Reading a nanobody interface with a DUF4326 domain-containing protein

The most distinctive residue of this site is an asparagine on one of the target's helices, which hydrogen bonds to the backbone of the nanobody's CDR3 loop while a phenylalanine from that loop rests against it. The target is a DUF4326 domain-containing protein, and the binder is a 125-residue nanobody (VHH). All the structures here are predicted, and every verdict on binding is computed from them rather than measured.

Target sequence: MKPDITVVNKHHKAVGEYIGRGSPLGNPIPINNEIGDTRTVVIAKYKVWLDQKIADEDPVVCNELNRLAHIVMQDKPLRLVCYCKPQACHGDVIRAVLLKALKDLK

Starting nanobody: QVQLQESGGGLVQAGGSLRLSCAASGHTSIIAAVGWFRQAPGKEREFVGAIRFFGRRTSYADSVKDRFTISRDNAKNTVYLEMNNLKPEDTAVYYCAAGDGLFGLTYSESDYIYWGQGTQVTVSS

In silico complex, binder last:
């Protein structure tokens, strides 16, 4: 029971579960090209958005989160694939949510 | 693959308390939520309450809110339904049920995969 969840960049030929635009967990909040400060704000807003979707029991978001969690519950590594460079991204938020949920199963 | 066993039912006077247990065995690592349902004679089975293991989120039917409490003992793979201030209308067979959804919870029986055999609770006036 050692969850293995990593966020990987698609440009590094990563194979895994896509979480970028067009996917159910894609970040709907636009990123300003002004670097650093705007990224931190957008990621914080994504966390609020995701927490609200979970609280509302939104079926699109919740079904996808369950699908991803079930990969790890089967003792398989989960790679969250996005186009974010090595910088912080919404994938880090998804990873944190999944890890917390899996810990709470115990 | 998963077996659920209810216990703790019985006869109690109105105003009394009972604690039901739902013990899980087998492939318990796939269980992410436990719900309690009840069926009174001549009625359809109805939702009582549930606990979703992520965030220890609980929900209850309006008829039992503030009188019933659901809790989980992680070490024992057991979920409890603590019933206080019992009324004759709480008389029913109580079932526990388990589902594999970490996120999203509905009051529907269709969200639960595994079911116990039920335990009788009888509240006399």
């Amino acid at each position: 029971m050692k969850p293995d969840i990593t966020v990987v960049n698609k440009h590094h030929k990563a194979v895994g579960e896509y979480i970028g635009r067009g996917s159910p967990l894609g970040n709907p909040i636009p990123i300003n090209n002004e670097i650093g400060d705007t990224r931190t704000v957008v990621i914080a807003k994504y966390k609020v958005w995701l927490d609200q979707k979970i609280a509302d029991e939104d079926p699109v978001v919740c079904n996808e989160l369950n699908r991803l969690a079930h990969i790890v519950m089967q003792d398989k590594p989960l790679r969250l694939v996005c186009y974010c460079k090595p910088q912080a991204c919404h994938g880090d938020v998804i990873r944190a949510v999944l890890l917390k949920a899996l810990k709470d199963l115990k | 693959q998963v077996q659920l066993q209810e216990s703790g039912g019985g006869l109690v006077q109105a105003g009394g308390s009972l604690r039901l247990s739902c013990a899980a065995s087998g492939h318990t690592s796939i269980i992410a939520a436990v719900g309690w349902f009840r069926q009174a004679p001549g009625k359809e089975r109805e939702f009582v309450g549930a606990i979703r293991f992520f965030g220890r989120r609980t929900s209850y039917a309006d008829s039992v809110k503030d009188r019933f409490t659901i809790s989980r003992d992680n070490a024992k793979n057991t979920v409890y339904l603590e019933m206080n201030n019992l009324k004759p209308e709480d008389t029913a067979v109580y079932y526990c049920a388990a589902g594999d959804g970490l996120f999203g919870l509905t009051y529907s029986e269709s969200d639960y995969i595994y079911w116990g055999q039920g335990t009788q609770v009888t509240v006399s006036s």

Numbering runs sequentially along each chain, not by an antibody scheme. Several numbers occur on both sides, so I always label target residues as such; the rest belong to the binder.

That asparagine is target Asn66, and its partners are the backbones of Leu102 and Phe103. The Phe103 side chain lies on a mostly hydrophobic helical patch made of target Ile54, Cys62, Leu65, Asn66, Val97, Leu98 and Ala101. In CDR2, Arg52 pairs with target Glu57, while Phe53 and Phe54 lean on the target's last helix. Framework residues Arg72 and Asn74 hydrogen bond to the backbone at the target's C-terminus. Each mutant is built on, and compared with, the best design so far, which I call the working design.

The first mutant is Leu105Met, in CDR3. According to the structural model, it leaves binding essentially unaffected. Leucine only grazes target Glu57, whereas methionine settles against it, and Asp100 picks up packing with target His70. The extra contact brings no clear benefit, so the working design keeps its leucine.

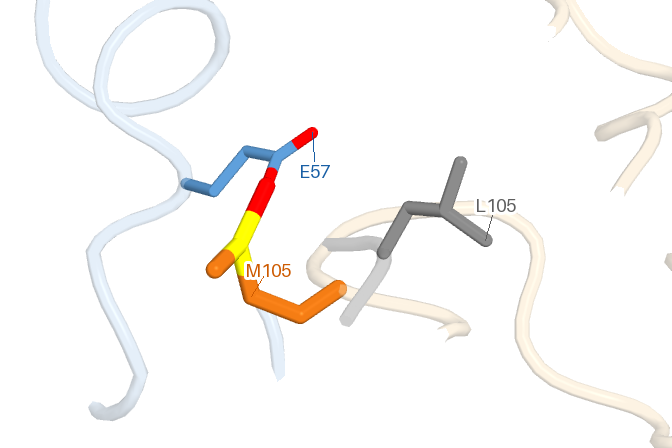
Leu105Met beside target Glu57, with the old side chain in gray, the new one in orange and the target's residue in blue. Throughout, dashed lines are the polar contacts of just the one model drawn; only those that persist from model to model count as bonds in the text.

Next is Ala32Ile, in CDR1, which basically pushes predicted binding downward. Alanine sits just within reach of target Leu105, and with isoleucine the complex can no longer be placed with confidence. A bulky, branched side chain may not fit there, though there is no reliable structure to check that against. Alanine stays.

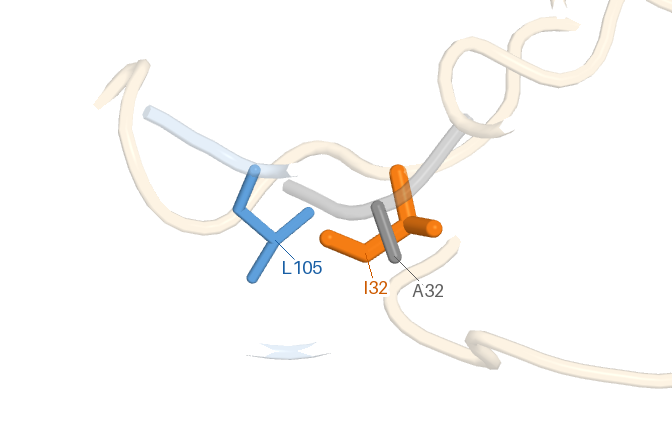
Ala32Ile and target Leu105.

With Arg57Lys, in CDR2, the binder is expected to hold the target much as before. Arginine brushes target Ile54 and Ala55, while lysine keeps the positive charge but finds no lasting partner. Asp100 again gains packing on target His70, again to no clear effect. The mutation is not carried forward.

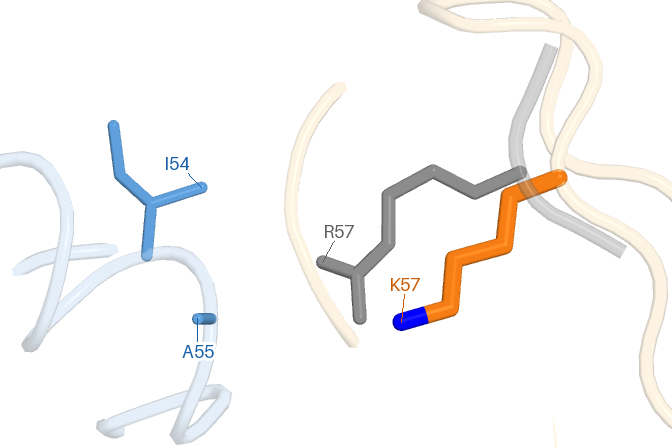
Arg57Lys with target Ile54 and Ala55.

Engineered into the working design, Arg57His roughly preserves modelled binding. Histidine also gives up the light contact with target Ile54 and Ala55, and it is shorter and mostly uncharged. Since both replacements are tolerated, this side chain probably contributes little. The working design is unchanged.

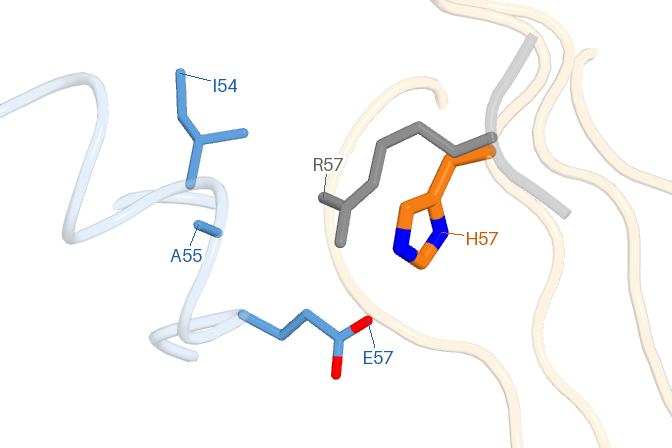
Arg57His with target Ile54, Ala55 and Glu57.

Predicted binding with Arg52Gly worsens. This CDR2 arginine forms a salt bridge with Glu57, in a loop of the target, and the glycine mutant has no dependable docked arrangement. Losing the charge pair is the likely cause, although glycine could also make CDR2 floppier. Arg52 is retained.

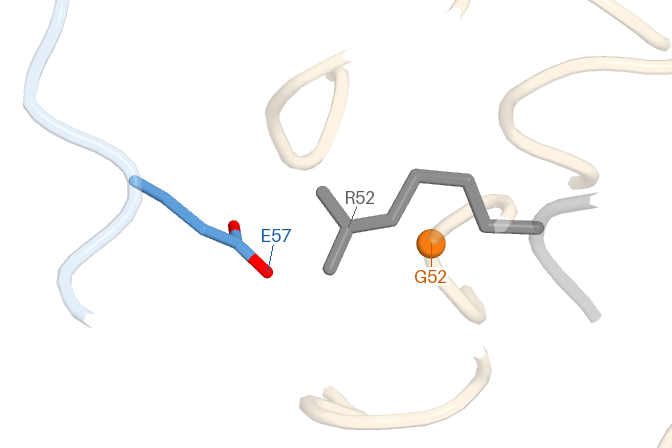
Arg52Gly and target Glu57.

According to the structural model, Leu102Val in CDR3 increases binding. Leucine lies against target Ala101 and Leu105; valine contacts target Met73 instead and keeps the backbone hydrogen bond to target Asn66. Meanwhile Ala32 now packs properly on target Leu105. One reading is that the shorter side chain lets CDR1 and the target's last helix come closer together. This mutant becomes the working design.

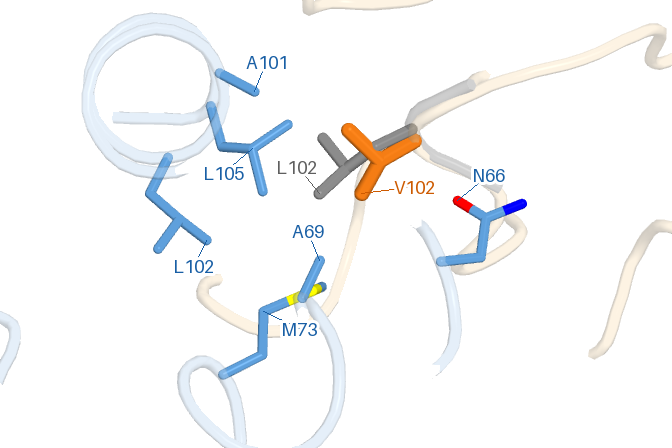
Leu102Val among target Asn66, Ala69, Met73, Ala101, Leu102 and Leu105.

One position back, Gly101Asn basically pushes computed binding upward. Both glycine and asparagine only skim target Asn66, and Phe103 actually loses its contact with target Ala101, so the contacts don't explain the gain. Replacing glycine might steady the loop, but that is a guess. Asn101 joins Val102 in the working design.

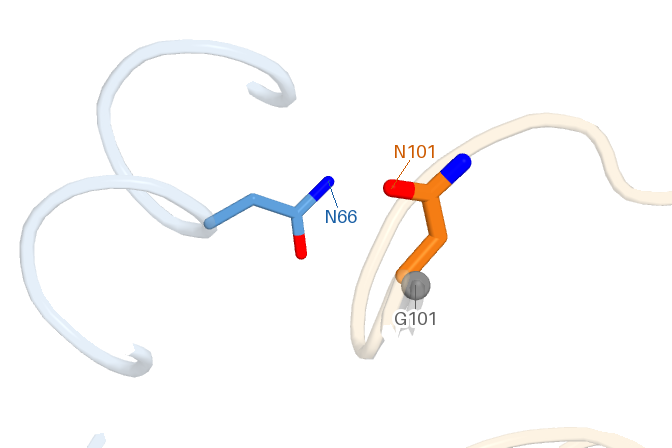
Gly101Asn beside target Asn66.

With Phe54Leu, in CDR2, the binder is predicted to bind far less avidly. The phenyl ring spans target Lys100, Ala101 and Asp104, and leucine reaches only the latter two. Phe103 regains target Ala101, but hydrogen bonds disappear between the Gly55 backbone and target Asp104, and between Arg72 and the backbone of that same aspartate. The broad ring may therefore help position its neighbours along the helix. The mutation is dropped.

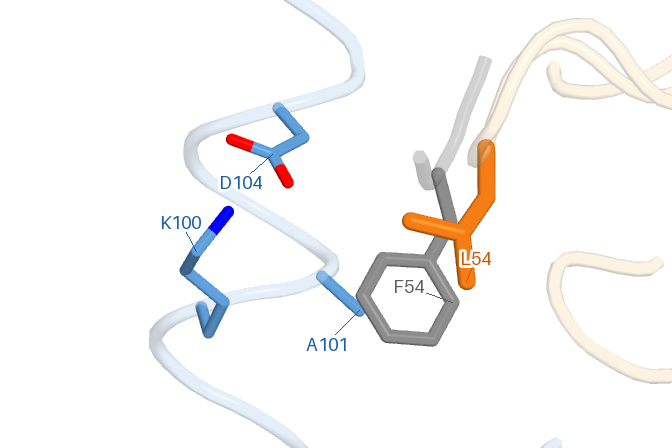
Phe54Leu with target Lys100, Ala101 and Asp104.

Engineered into CDR3 of the working design, Phe103Ser greatly loosens predicted binding. Phenylalanine at this stage touches target Ile54, Cys62, Leu65, Asn66, Val97 and Leu98. With serine, no trustworthy binding pose emerges. A small polar side chain presumably cannot cover that greasy surface, and the working design stays as it is.

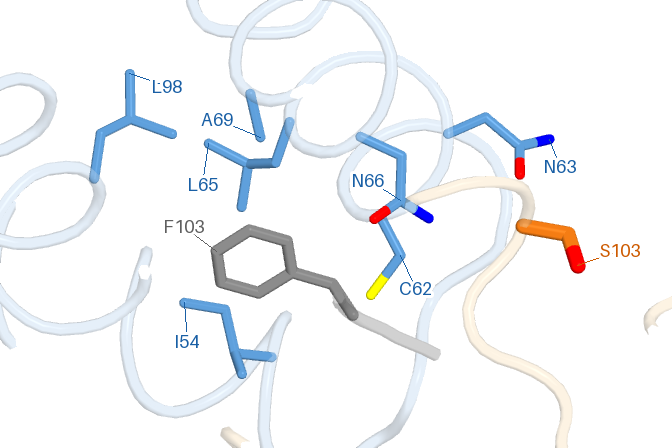
Phe103Ser laid onto the working design's pose, with target residues including Ile54, Cys62, Leu65, Asn66 and Leu98.

Modelled binding with Phe103Leu worsens. Leucine keeps the backbone hydrogen bond to target Asn66 and still meets target Cys62 and Leu65, but it no longer packs against target Ile54, Asn66, Val97 or Leu98. Elsewhere, Phe54 gains target Val97 and Val102 loses target Met73. The penalty is milder than with serine, which suggests that hydrophobicity does part of the job and the ring's size and shape do the rest. Leucine is not adopted.

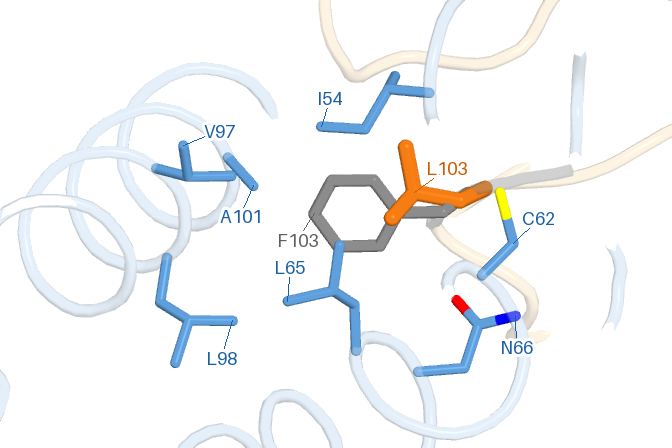
Phe103Leu among target Ile54, Cys62, Leu65, Asn66, Val97, Leu98 and Ala101.

According to the structural model, Phe103Asp sharply decreases binding. In place of the ring's broad hydrophobic contact, the prediction offers no convincing placement at all. Burying a carboxylate among nonpolar side chains means stripping off its water with little in return, which probably adds to the cost of the lost packing. Phenylalanine remains.

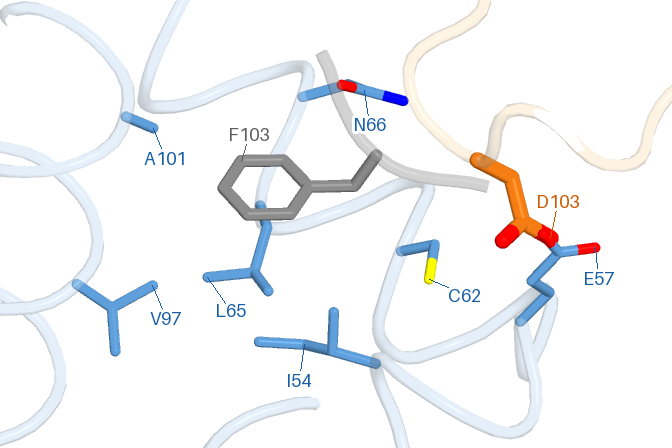
Phe103Asp laid onto the working design's pose, with target residues including Ile54, Glu57, Cys62, Leu65 and Val97.

Asp100Tyr, also in CDR3, basically pushes predicted binding downward. Aspartate both rests on target His70 and hydrogen bonds to it through the backbone, while tyrosine keeps only the packing. Arg72 also loses its bond to the backbone of target Asp104, and Val102 leaves target Met73. Tyrosine has the same backbone atoms to offer, so the likely explanation is that its bulk shifts how the loop sits. Asp100 is kept.

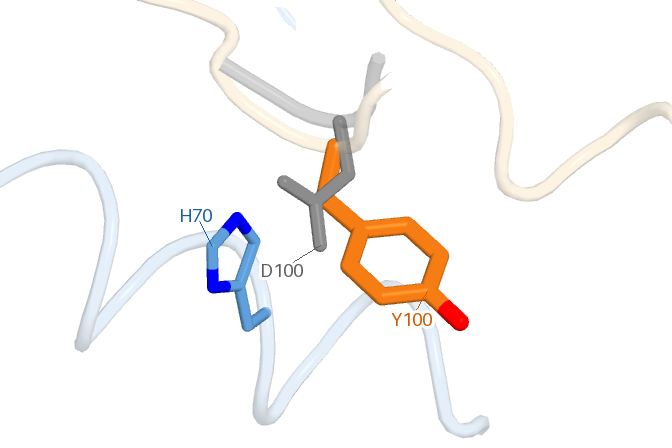
Asp100Tyr and target His70.

With Phe54Tyr, the model suggests the binder may well bind just as before. Tyrosine holds on to target Lys100 and Ala101 but not target Asp104, and Phe103 regains target Ala101. The neighbouring hydrogen bonds that vanished with leucine survive, which fits the idea that an aromatic ring is what counts here. The hydroxyl offers no evident advantage, so Phe54 stays.

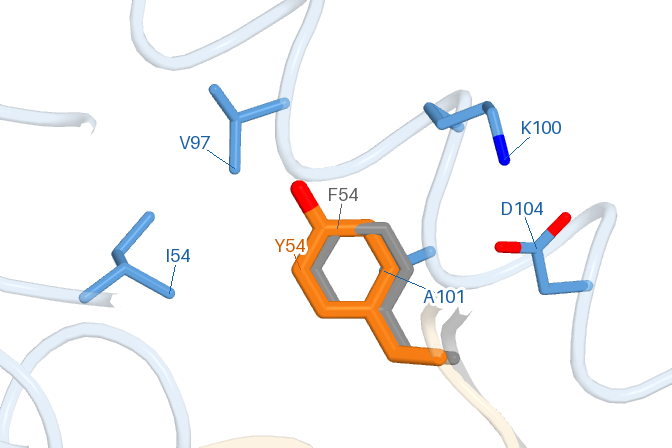
Phe54Tyr with target Ile54, Val97, Lys100, Ala101 and Asp104.

Engineered into the working design, Phe54Ile loosens computed binding. Isoleucine contacts target Ala101, Asp104 and Leu105 but misses target Lys100. The Gly55 bond to target Asp104 goes, as do the Arg72 bonds to the backbones of target Asp104 and Leu105. In return, Asp100 adds a hydrogen bond to target His70, Phe103 reaches target Ala101, and the binder's Leu105 meets target Pro59. Those gains may be why isoleucine costs less than leucine, but both aliphatic residues disturb a network that both aromatic ones support. The mutation is set aside.

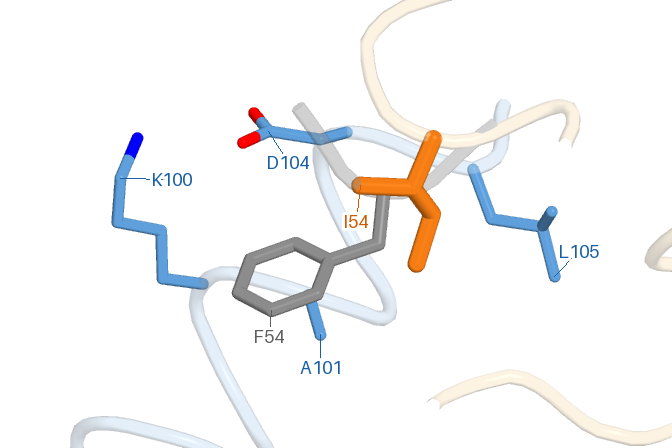
Phe54Ile with target Lys100, Ala101, Asp104 and Leu105.

Binding with Phe103Met is predicted to worsen. Methionine reaches target Ile54, Cys62 and Leu65 and preserves the backbone bond to target Asn66. Like leucine, though, it loses the packing on target Asn66, Val97 and Leu98, and Val102 parts from target Met73. A flexible hydrophobic chain apparently cannot span the patch as the flat ring does. The working design keeps Phe103.

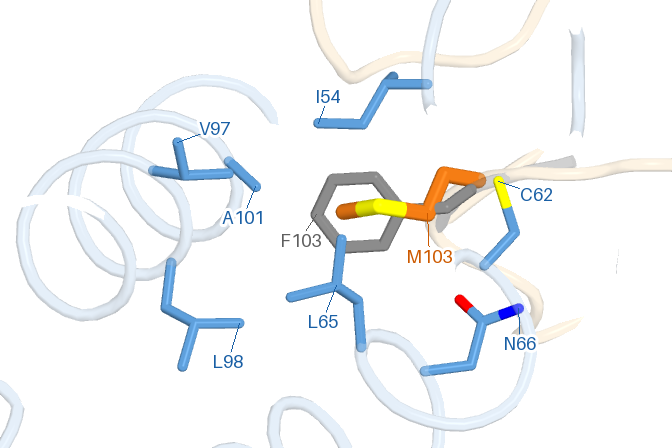
Phe103Met among target Ile54, Cys62, Leu65, Asn66, Val97, Leu98 and Ala101.

According to the structural model, Leu105Pro in CDR3 increases binding. In the working design leucine already lies against target Glu57, and proline does the same. Some packing is even lost: Phe54 with target Asp104, Asp100 with target His70, and Val102 with target Met73. The contacts therefore don't account for the result. Proline may restrain the loop in a suitable shape, which would fit with flexible methionine making no difference here earlier. The mutation is carried forward.

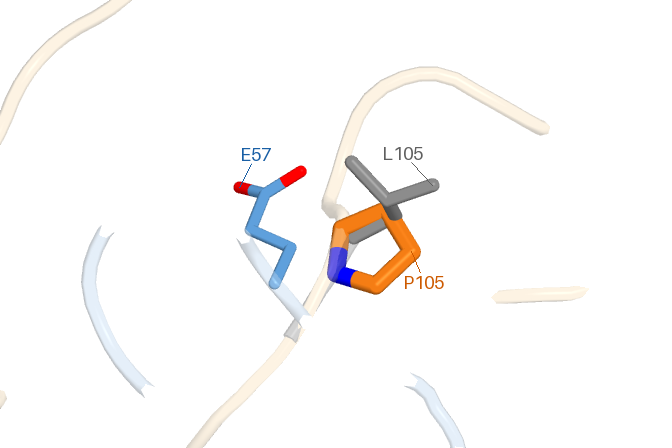
Leu105Pro beside target Glu57.

The best design overall thus combines Gly101Asn, Leu102Val and Leu105Pro, all in CDR3. It is predicted to bind far better than the starting nanobody, and its modelled interface is confident. In that structure Asn101 rests on target Asn66, and Phe103 once more touches the whole patch, including target Ala101.

Final nanobody: QVQLQESGGGLVQAGGSLRLSCAASGHTSIIAAVGWFRQAPGKEREFVGAIRFFGRRTSYADSVKDRFTISRDNAKNTVYLEMNNLKPEDTAVYYCAAGDNVFGPTYSESDYIYWGQGTQVTVSS

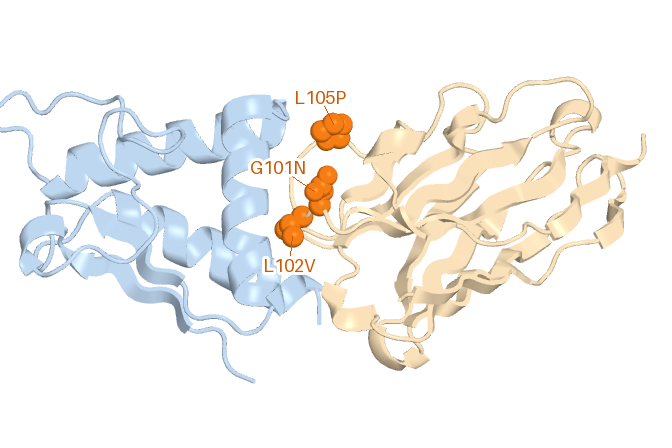
The whole final complex, with the target in pale blue, the binder in pale orange and the side chains that differ from the start as orange spheres.

So what does this target want? Above all, the predictions favor phenylalanine at binder position 103, bridging from target Ile54, Cys62 and Leu65 across to target Val97 and Leu98, with the CDR3 backbone bonded to target Asn66 and His70. Aliphatic replacements fall short there, and small polar or charged ones fare much worse. They also favor an aromatic ring at binder position 54, either phenylalanine or tyrosine, against target Lys100 and Ala101. Leucine and isoleucine there come with broken hydrogen bonds near the target's C-terminus. Position 52 is best left as an arginine facing target Glu57, although only glycine was tried in its place.

Around those anchors, the predictions favor asparagine at 101, compact valine at 102 and proline at 105, perhaps more for loop shape and fit than for added contact. They argue against the bulk of isoleucine at 32 or tyrosine at 100, where alanine and aspartate do better, while position 57 takes arginine, lysine or histidine about equally well.